# Reading a minibinder's interface with a Paenibacillus protein

The target was a helix-turn-helix domain-containing protein from Paenibacillus, or possibly one domain of it. The site was a largely helical surface near the end of the chain, where aromatic and aliphatic side chains lay among charged ones. An 83-residue minibinder met it with two helices. Every structure and binding outcome here was computed, and none was measured.

Target sequence: MSIGELIQCHRYDRGMTLAQLSELTGIHKGTISKIENGDVKRPEYKTIRPLADSLQIPLETLVELHITVDKRADTLLFVLQDVIQHSGTAELVTKVGRKFLESPSDDSHALVERLYDFAGHVENKEIQFALYQLIVDSWI

Starting binder: DEKEKKKEEEDELLLELKKFLRENYRLFEKITEKRSFFSHDHGHGSDDDIKELKDRAEKAFEKLKKFFKKLFKLKRELEEEDQ

Folding the sequences together gives this model.
């Protein structure tokens, strides 16, 4: 299932028009249509996140699909921050963190160092511990 | 051989760090539970118990940061020798 199919199915199930979703999210209905139809191969997380919220799509569902199509390090780190702020589950955090460390955008050691710096600012100690465990388990 | 010695040192630090994380898992779990429990518990915890747990956690995180600092330093040195 693609991100576009996920959004379209949920919008249709709720009986919501493109215009209504556009008004709720502030995203142009033409952009929403292109995303739903698969014309946007790598939808930006900042665009699809409000769409998913308005359609009450679970954050985990959206994130698990998004990280399969957008592997850029900066994007994945932003997704990681968003997940921690709204979900808090160590399992989902670890999934996103692992995808960040696997990003082709940067060399693997640089990515480990970036994740370590990020983890140092995490307030939830269980989540911080999970990130440290991931760093250690991914150390080469 | 200096490079081989540093790689062995890196491996030993990594092993030590893995052991430290395993041994301290329950401490970090207790901090999360204790904080939530006191928010909903009317009068069972003492300030001294909370302070001791918090102090132990701070010391554990400080030691963890020292492990990582050494580990990153060794990795950086090994990469410079490969160039």
């Amino acid at each position: 299932m693609s991100i576009g199919e996920l959004i379209q199915c949920h919008r249709y199930d709720r009986g919501m028009t493109l215009a209504q979703l556009s008004e709720l999210t502030g995203i142009h209905k033409g952009t929403i249509s292109k995303i739903e139809n698969g014309d946007v191969k790598r939808p930006e997380y900042k665009t699809i996140r409000p769409l998913a919220d308005s359609l009450q799509i679970p954050l985990e569902t959206l994130v698990e699909l998004h990280i399969t199509v957008d592997k850029r390090a900066d994007t994945l780190l932003f997704v990681l921050q968003d997940v921690i702020q709204h979900s808090g589950t160590a399992e989902l955090v670890t999934k996103v963190g692992r995808k960040f460390l696997e990003s082709p955008s940067d060399d693997s050691h640089a990515l480990v160092e970036r994740l370590y710096d990020f983890a140092g600012h995490v307030e939830n100690k269980e989540i911080q511990f999970a990130l440290y465990q991931l760093i250690v388990d991914s150390w080469i | 051989d200096e490079k081989e010695k540093k790689k062995e040192e890196e491996d030993e630090l990594l092993l030590e760090l893995k052991k430290f994380l395993r041994e301290n898992y329950r401490l970090f779990e207790k901090i999360t539970e204790k904080r939530s429990f006191f928010s909903h518990d009317h009068g069972h915890g003492s300030d001294d118990d909370i302070k001791e747990l918090k102090d132990r956690a701070e010391k554990a995180f400080e030691k963890l940061k020292k492990f990582f600092k050494k580990l990153f330093k060794l990795k950086r040195e090994l990469e410079e020798e490969d160039q």

Below, residues numbered above 100 belong to the target and all others to the binder. Each candidate was built on the running best and compared with it.

## The two helices across the aromatic face

Candidate 1 combined p.Tyr25Gln and p.Glu58Asp. In the first helix, Tyr25 had rested on the target's Phe129, while Glu58, in the second, had no lasting target contact. When the pair was modeled, the complex was stabilized, and both changes were carried forward. Gln25 still lay against Phe129, Asp58 found no steady partner, and Glu79 slipped off His109. These contacts did not explain the gain.

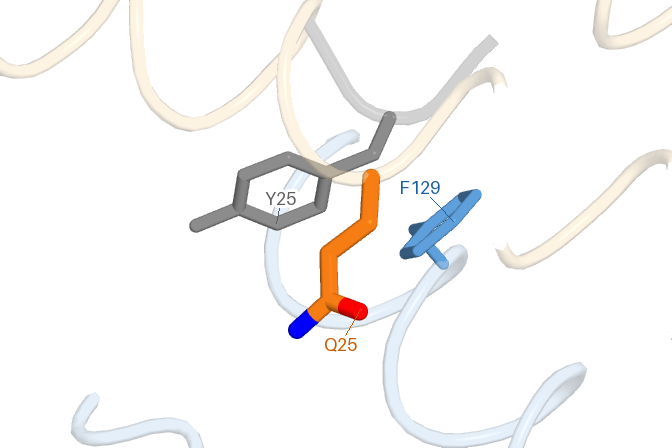
The p.Tyr25Gln change beside target Phe129, with the old side chain gray, the new one orange and target residues blue. Dashes in these pictures mark polar contacts in a single prediction; the description keeps to bonds found in a majority of the models.

Candidate 2 carried p.Phe68Tyr and p.Lys75Glu, both in the second helix. Phe68 had sat among Tyr116, Tyr132, Ile135 and Val136, and Lys75 had touched His109 and Trp139 while hydrogen-bonding to the Ile140 backbone. Relative to the running best, the predicted interaction was much weaker. Tyr68 added hydrogen bonds to the backbone of Tyr132 and Val136, and Glu75 traded the Ile140 bond for one to His109. Burying a hydroxyl or placing an acid near Glu113 may have cost more than those bonds repaid.

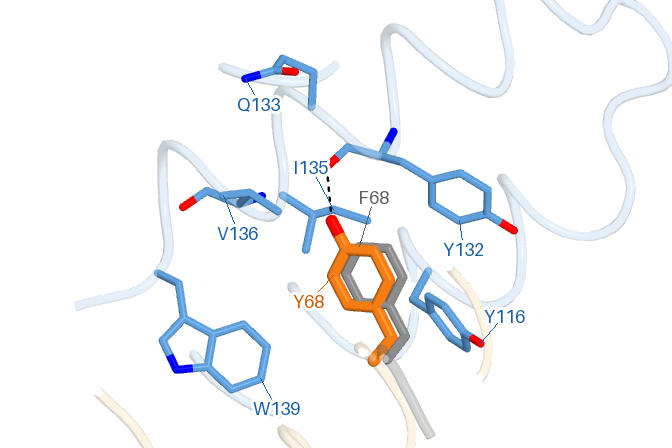
The p.Phe68Tyr change among target Tyr116, Tyr132, Ile135 and Val136.

Candidate 3 paired p.Lys18Leu with p.Glu79Asn. Lys18, in the first helix, had leaned on Val136, and Glu79, in the second, had only grazed His109. The predicted effect on binding was strongly negative. The binder could not be placed reliably, leaving no contacts to interpret and neither change singled out.

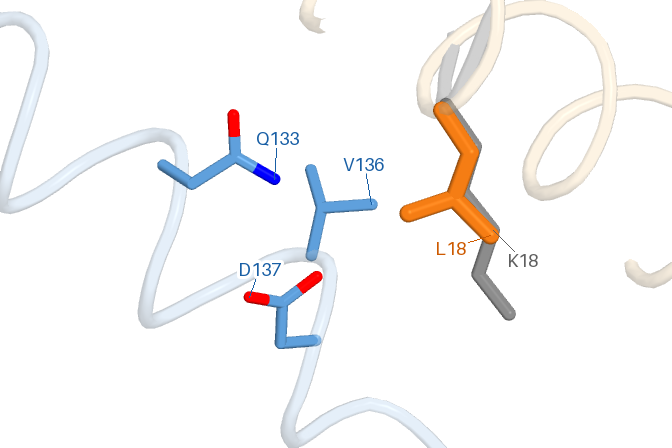
The p.Lys18Leu change with target Gln133, Val136 and Asp137.

Candidate 4 introduced p.Leu21Val and p.Leu71Lys, one in each helix. Leu21 had nestled among Phe129, Tyr132, Gln133 and Val136, and Leu71 had lain against Trp139. In the model, the complex was greatly destabilized, and no dependable arrangement emerged. Shortening one nonpolar side chain and charging another could each have spoiled the fit.

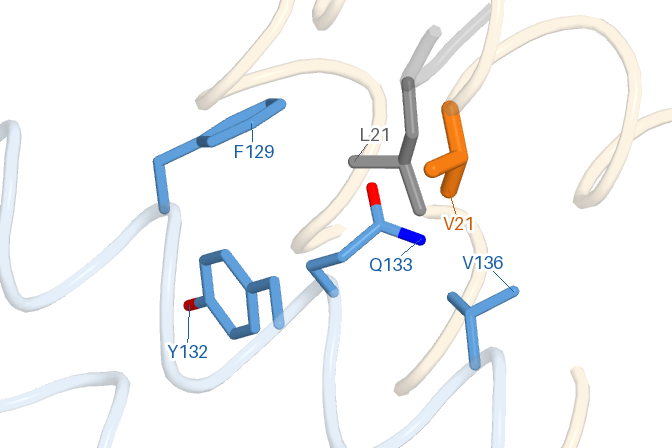
The p.Leu21Val change with target Phe129, Tyr132, Gln133 and Val136.

Candidate 5 joined p.Phe28Tyr to p.Phe68Ile. Phe28, in the first helix, had touched Phe129, while Phe68 had occupied the patch around Tyr116, Tyr132, Ile135 and Val136. The pair made the computed interaction much weaker than the running best's. Tyr28 shifted to Lys125, and Ile68 kept the tyrosines but missed Ile135 and Val136. Lost nonpolar contact at either position was a plausible cause.

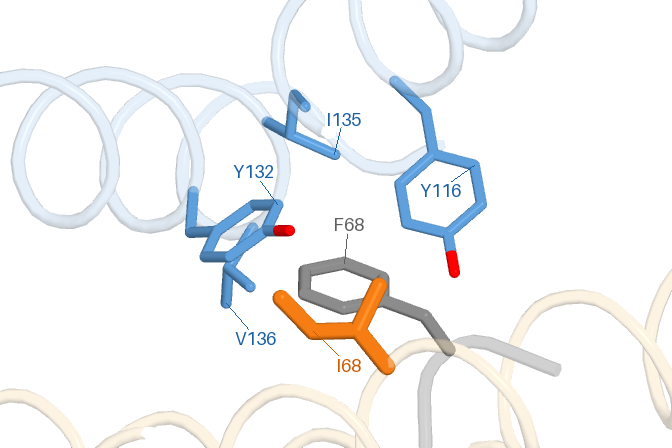
The p.Phe68Ile change among target Tyr116, Tyr132, Ile135 and Val136.

## The flanks, at Trp139 and Lys125

Candidate 6 was p.Leu71Lys alone, replacing the leucine that lay against Trp139. Its effect on predicted binding was strongly negative, again without a trustworthy placement. This change was therefore sufficient for a large loss, probably because a charged side chain was a poor substitute for leucine against the indole ring.

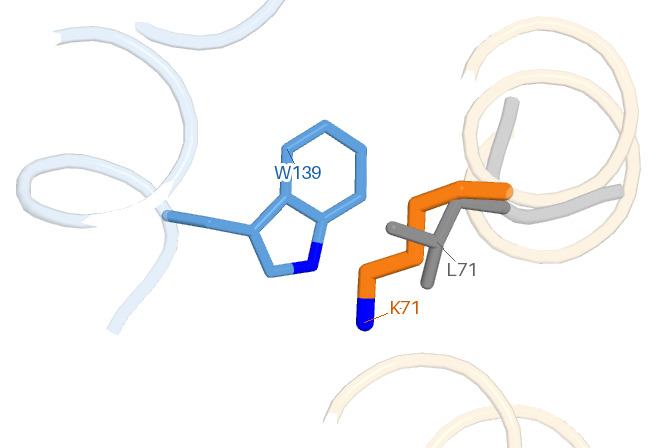
The p.Leu71Lys change with target Trp139.

Candidate 7 made p.Phe28Trp, enlarging the ring that touched Phe129. When it was modeled, the complex was essentially unaffected, and the running best stood. Trp28 retained Phe129 and also reached Lys125. The position apparently had room for a larger ring but gained little from it.

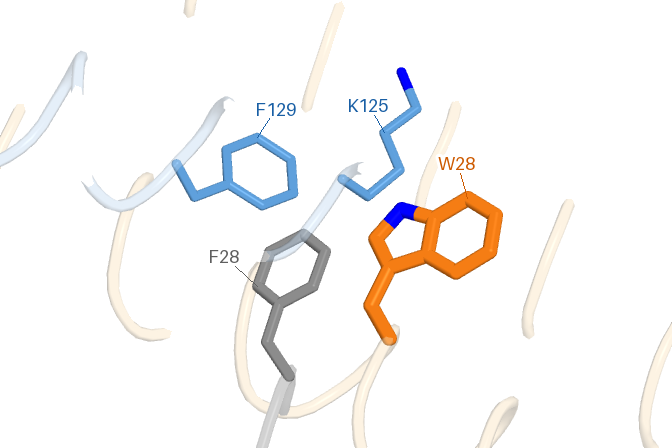
The p.Phe28Trp change beside target Lys125 and Phe129.

Candidate 8 reversed a charge early in the first helix with p.Glu10Arg. Glu10 had hydrogen-bonded to Trp139. Against the running best, the predicted interaction was weaker. Arg10 merely brushed Trp139 and Ile140, and Lys75 lost its bond to the Ile140 backbone. Glutamate can accept a hydrogen bond from the indole nitrogen and arginine's side chain cannot, which may account for the loss.

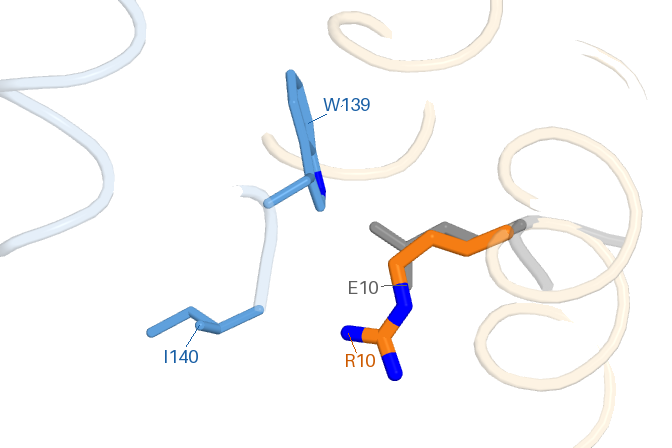
The p.Glu10Arg change near target Trp139 and Ile140.

## The surface around Phe129 and Tyr132

Candidate 9 carried p.Phe61Met in the second helix, where Phe61 had contacted Lys125, Gln128, Phe129 and Tyr132. The computed effect on binding was positive, and this became the running best. Met61 kept the same neighbors, and the binder's Asn24 came against Phe129. A flexible thioether chain may have followed this surface better than a rigid ring.

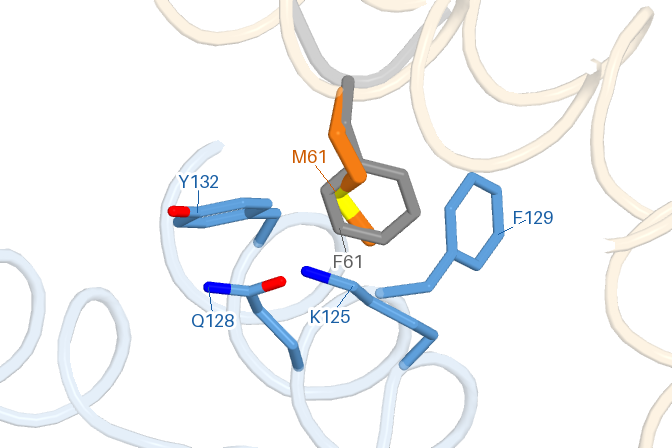
The p.Phe61Met change among target Lys125, Gln128, Phe129 and Tyr132.

Candidate 10, p.Asn24Gln, lengthened the first-helix amide that now touched Phe129. Modeling showed a destabilized complex. Gln24 still met Phe129, and Leu64 gained contact with Tyr132, so the contacts offered no clear reason for the decline.

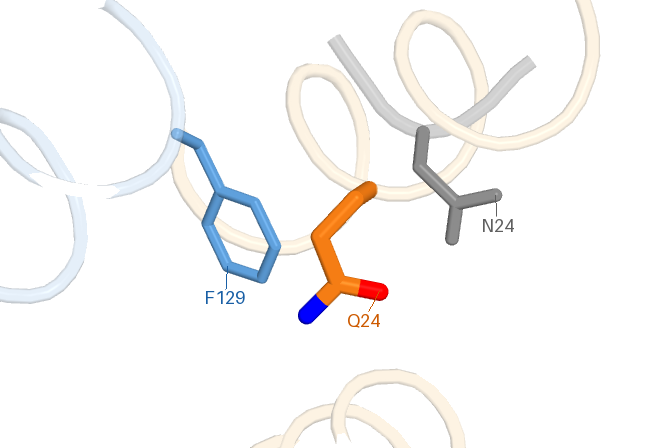
The p.Asn24Gln change beside target Phe129.

Candidate 11 combined p.Leu14Phe and p.Phe28Tyr, both in the first helix. Leu14 had rested on Trp139, and Phe28 on Lys125 and Phe129. Compared with the running best, the predicted interaction was far weaker. Phe14 reached Val136 as well as Trp139, but Tyr28 and Met61 both lost Lys125, and Phe72 left His109. The added bulk may have shifted the binder. Tyr28 had now appeared in two large losses, though never alone.

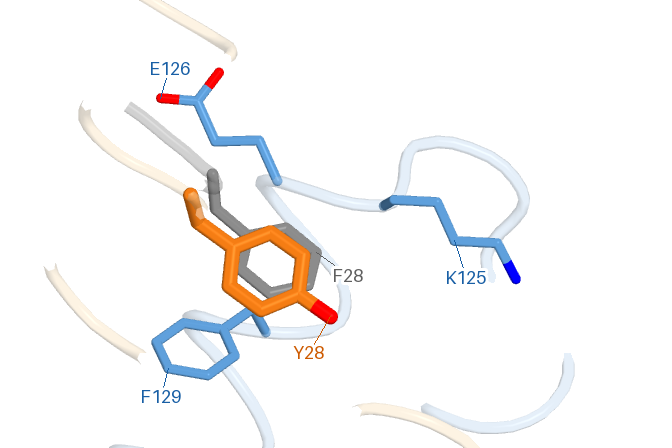
The p.Phe28Tyr change near target Lys125, Glu126 and Phe129.

Candidate 12 made p.Phe68Met, replacing the ring among Tyr116, Tyr132, Ile135 and Val136. The effect on modeled binding was positive, and the change was kept. Met68 held all those neighbors. Leu64 and Lys65 gained Tyr132 and Phe72 gained Ile135, although Phe72 and Lys75 lost contact with His109. Methionine seemed to supply the reach that isoleucine had lacked, without tyrosine's hydroxyl, perhaps letting the helix settle more closely.

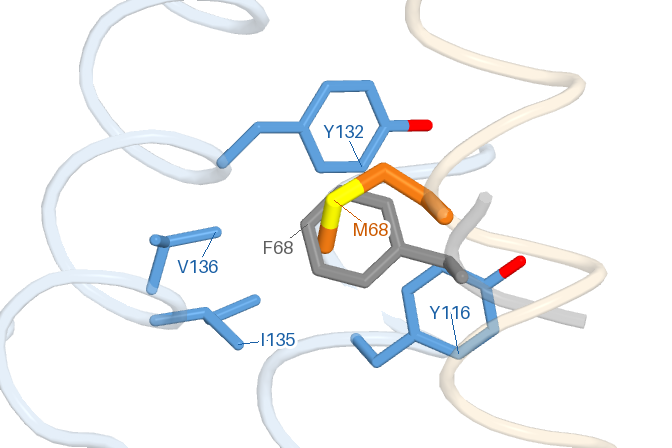
The p.Phe68Met change among target Tyr116, Tyr132, Ile135 and Val136.

## The interface leucines

Candidate 13 applied p.Leu71Lys to this new running best, in which Leu71 still lay on Trp139. Once modeled, the complex was greatly destabilized. Lys71 did touch Trp139, as did Met68, but Phe72 lost Ile135, and Lys75 lost both Trp139 and a salt bridge to Glu113. Accommodating the charge apparently disturbed the neighboring side chains.

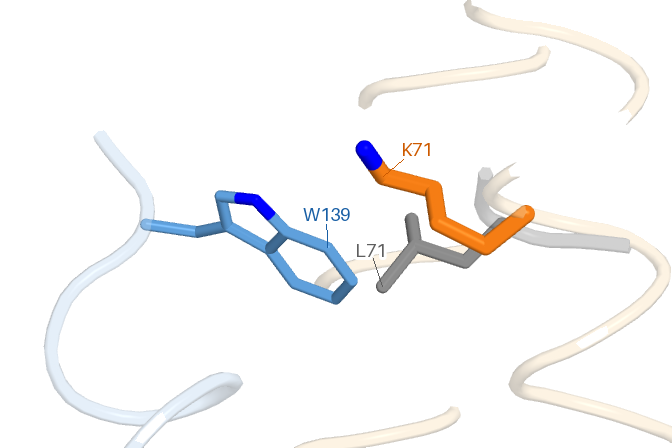
The p.Leu71Lys change against target Trp139.

Candidate 14 brought p.Leu21Val and p.Leu71Lys together again. Leu21 had contacted Phe129, Gln133 and Val136, and Leu71 had contacted Trp139. The pair made the expected interaction far weaker than that of the running best. Val21 fell short of Phe129, and although Lys71 stayed on Trp139, the bridge from Lys75 to Glu113 again disappeared. Since Lys71 was damaging alone, valine's share remained unclear.

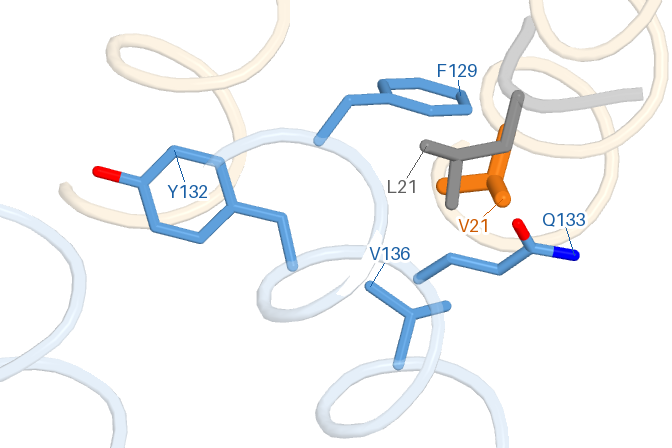
The p.Leu21Val change among target Phe129, Tyr132, Gln133 and Val136.

Candidate 15 isolated p.Leu21Val, shortening the side chain that spanned Phe129, Gln133 and Val136. The predicted effect on binding was strongly negative. Val21 retained only Gln133, and Gln25 left Phe129 to hydrogen-bond with Gln133. Valine was probably too short to bridge the nonpolar residues, and its branching near the backbone also suits helices less well.

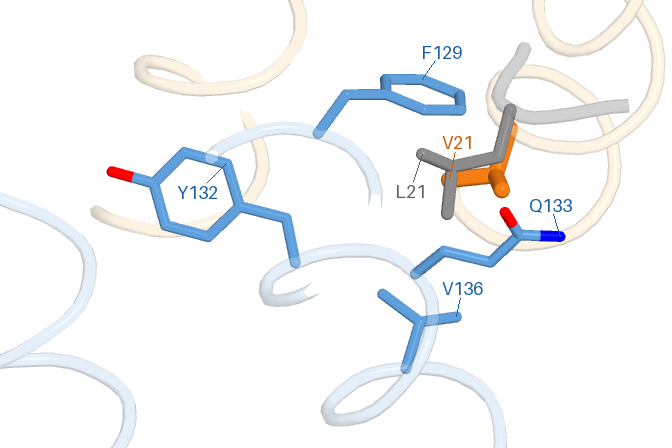
The p.Leu21Val change shown with target Phe129, Tyr132, Gln133 and Val136.

Candidate 16 carried p.Leu64Met in the second helix, where Leu64 had touched Phe129 and Tyr132. In the prediction, the complex was destabilized. Met64 kept only Tyr132, while Lys75 regained His109 and Ile140 but lost its bridge to Glu113. Leucine's branched tip may have covered both rings better than a linear chain could.

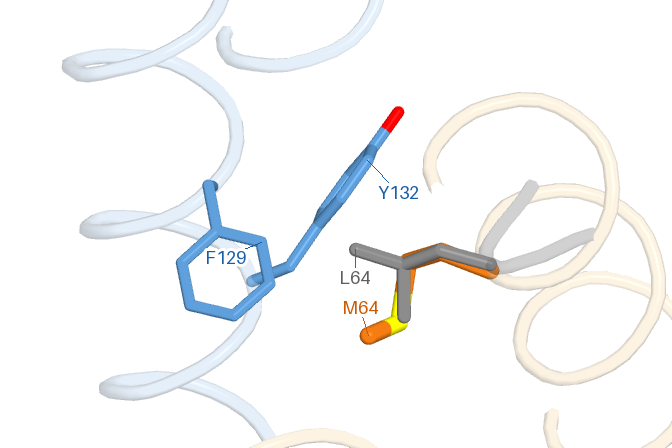
The p.Leu64Met change near target Phe129 and Tyr132.

## The lysines at the rim

Candidate 17 made p.Lys18Arg, replacing the lysine that leaned on Val136. Relative to the running best, the computed interaction was neither clearly stronger nor weaker, and the change was not kept. Arg18 preserved the contact and added a hydrogen bond to the Val136 backbone. Competition from water may have left that bond worth little.

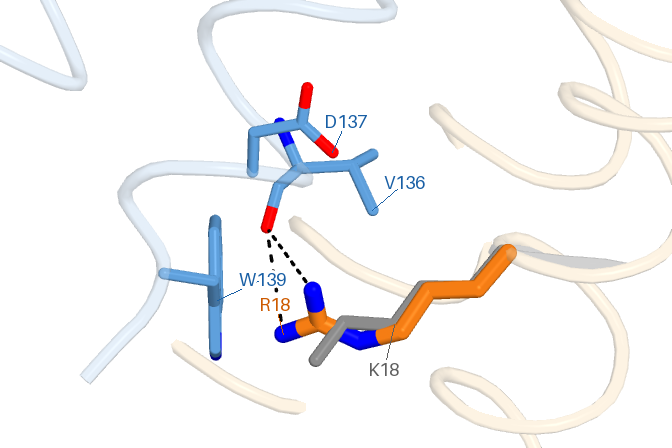
The p.Lys18Arg change near target Val136, Asp137 and Trp139.

Candidate 18 paired p.Lys65Ala with p.Lys75Gln in the second helix. Lys65 had lain along Tyr132, and Lys75 had touched Trp139 while bridging to Glu113. The modeled effect on binding was negative. Ala65 scarcely reached Tyr132, and Gln75 kept Trp139 but could not form the salt bridge. Elsewhere, Arg35 paired with Glu126, Thr32 lost its bond to that residue, and Gln25 left Phe129. Removing either lysine could have contributed.

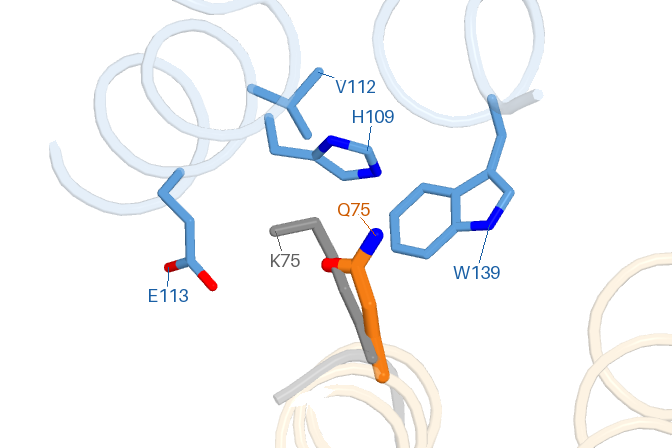
The p.Lys75Gln change with target His109, Val112, Glu113 and Trp139.

## The whole interface

The best design overall was candidate 12, carrying p.Tyr25Gln, p.Glu58Asp, p.Phe61Met and p.Phe68Met. Its predicted binding was far better than the starting design's, and its interface was modeled with confidence.

Final binder: DEKEKKKEEEDELLLELKKFLRENQRLFEKITEKRSFFSHDHGHGSDDDIKELKDRADKAMEKLKKFMKKLFKLKRELEEEDQ

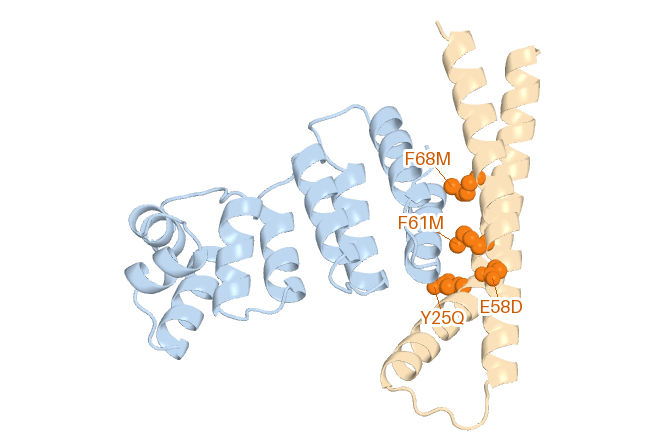
The final complex, with the target pale blue, the binder pale orange and side chains that differ from the start as orange spheres.

The predictions favored close nonpolar coverage of the target's Phe129, Tyr132, Val136 and Trp139. On the binder, that meant flexible methionines at 61 and 68 and leucines at 21, 64 and 71. Position 28 accepted phenylalanine or tryptophan. Leu14 and Leu17 lay against Trp139 and Val136 respectively, and Phe72 lay between Tyr116 and Trp139, though none of these was changed alone.

Around this core, the models preferred asparagine over glutamine at 24 and glutamate over arginine at 10, and accepted lysine or arginine at 18. The final model also paired Asp58 with the target's Lys125, and Lys75 and Arg76 with its Glu113, suggesting complementary charges at the edges.

Above all, the predictions argued against lysine at 71 and valine at 21, and less sharply against methionine at 64. Tyrosine at 28 or 68, isoleucine at 68 and loss of the positive charge at 75 were suspect, but appeared only alongside other changes. Extra hydrogen bonds did not reliably help, and the predictions favored keeping the nonpolar fit intact over adding them.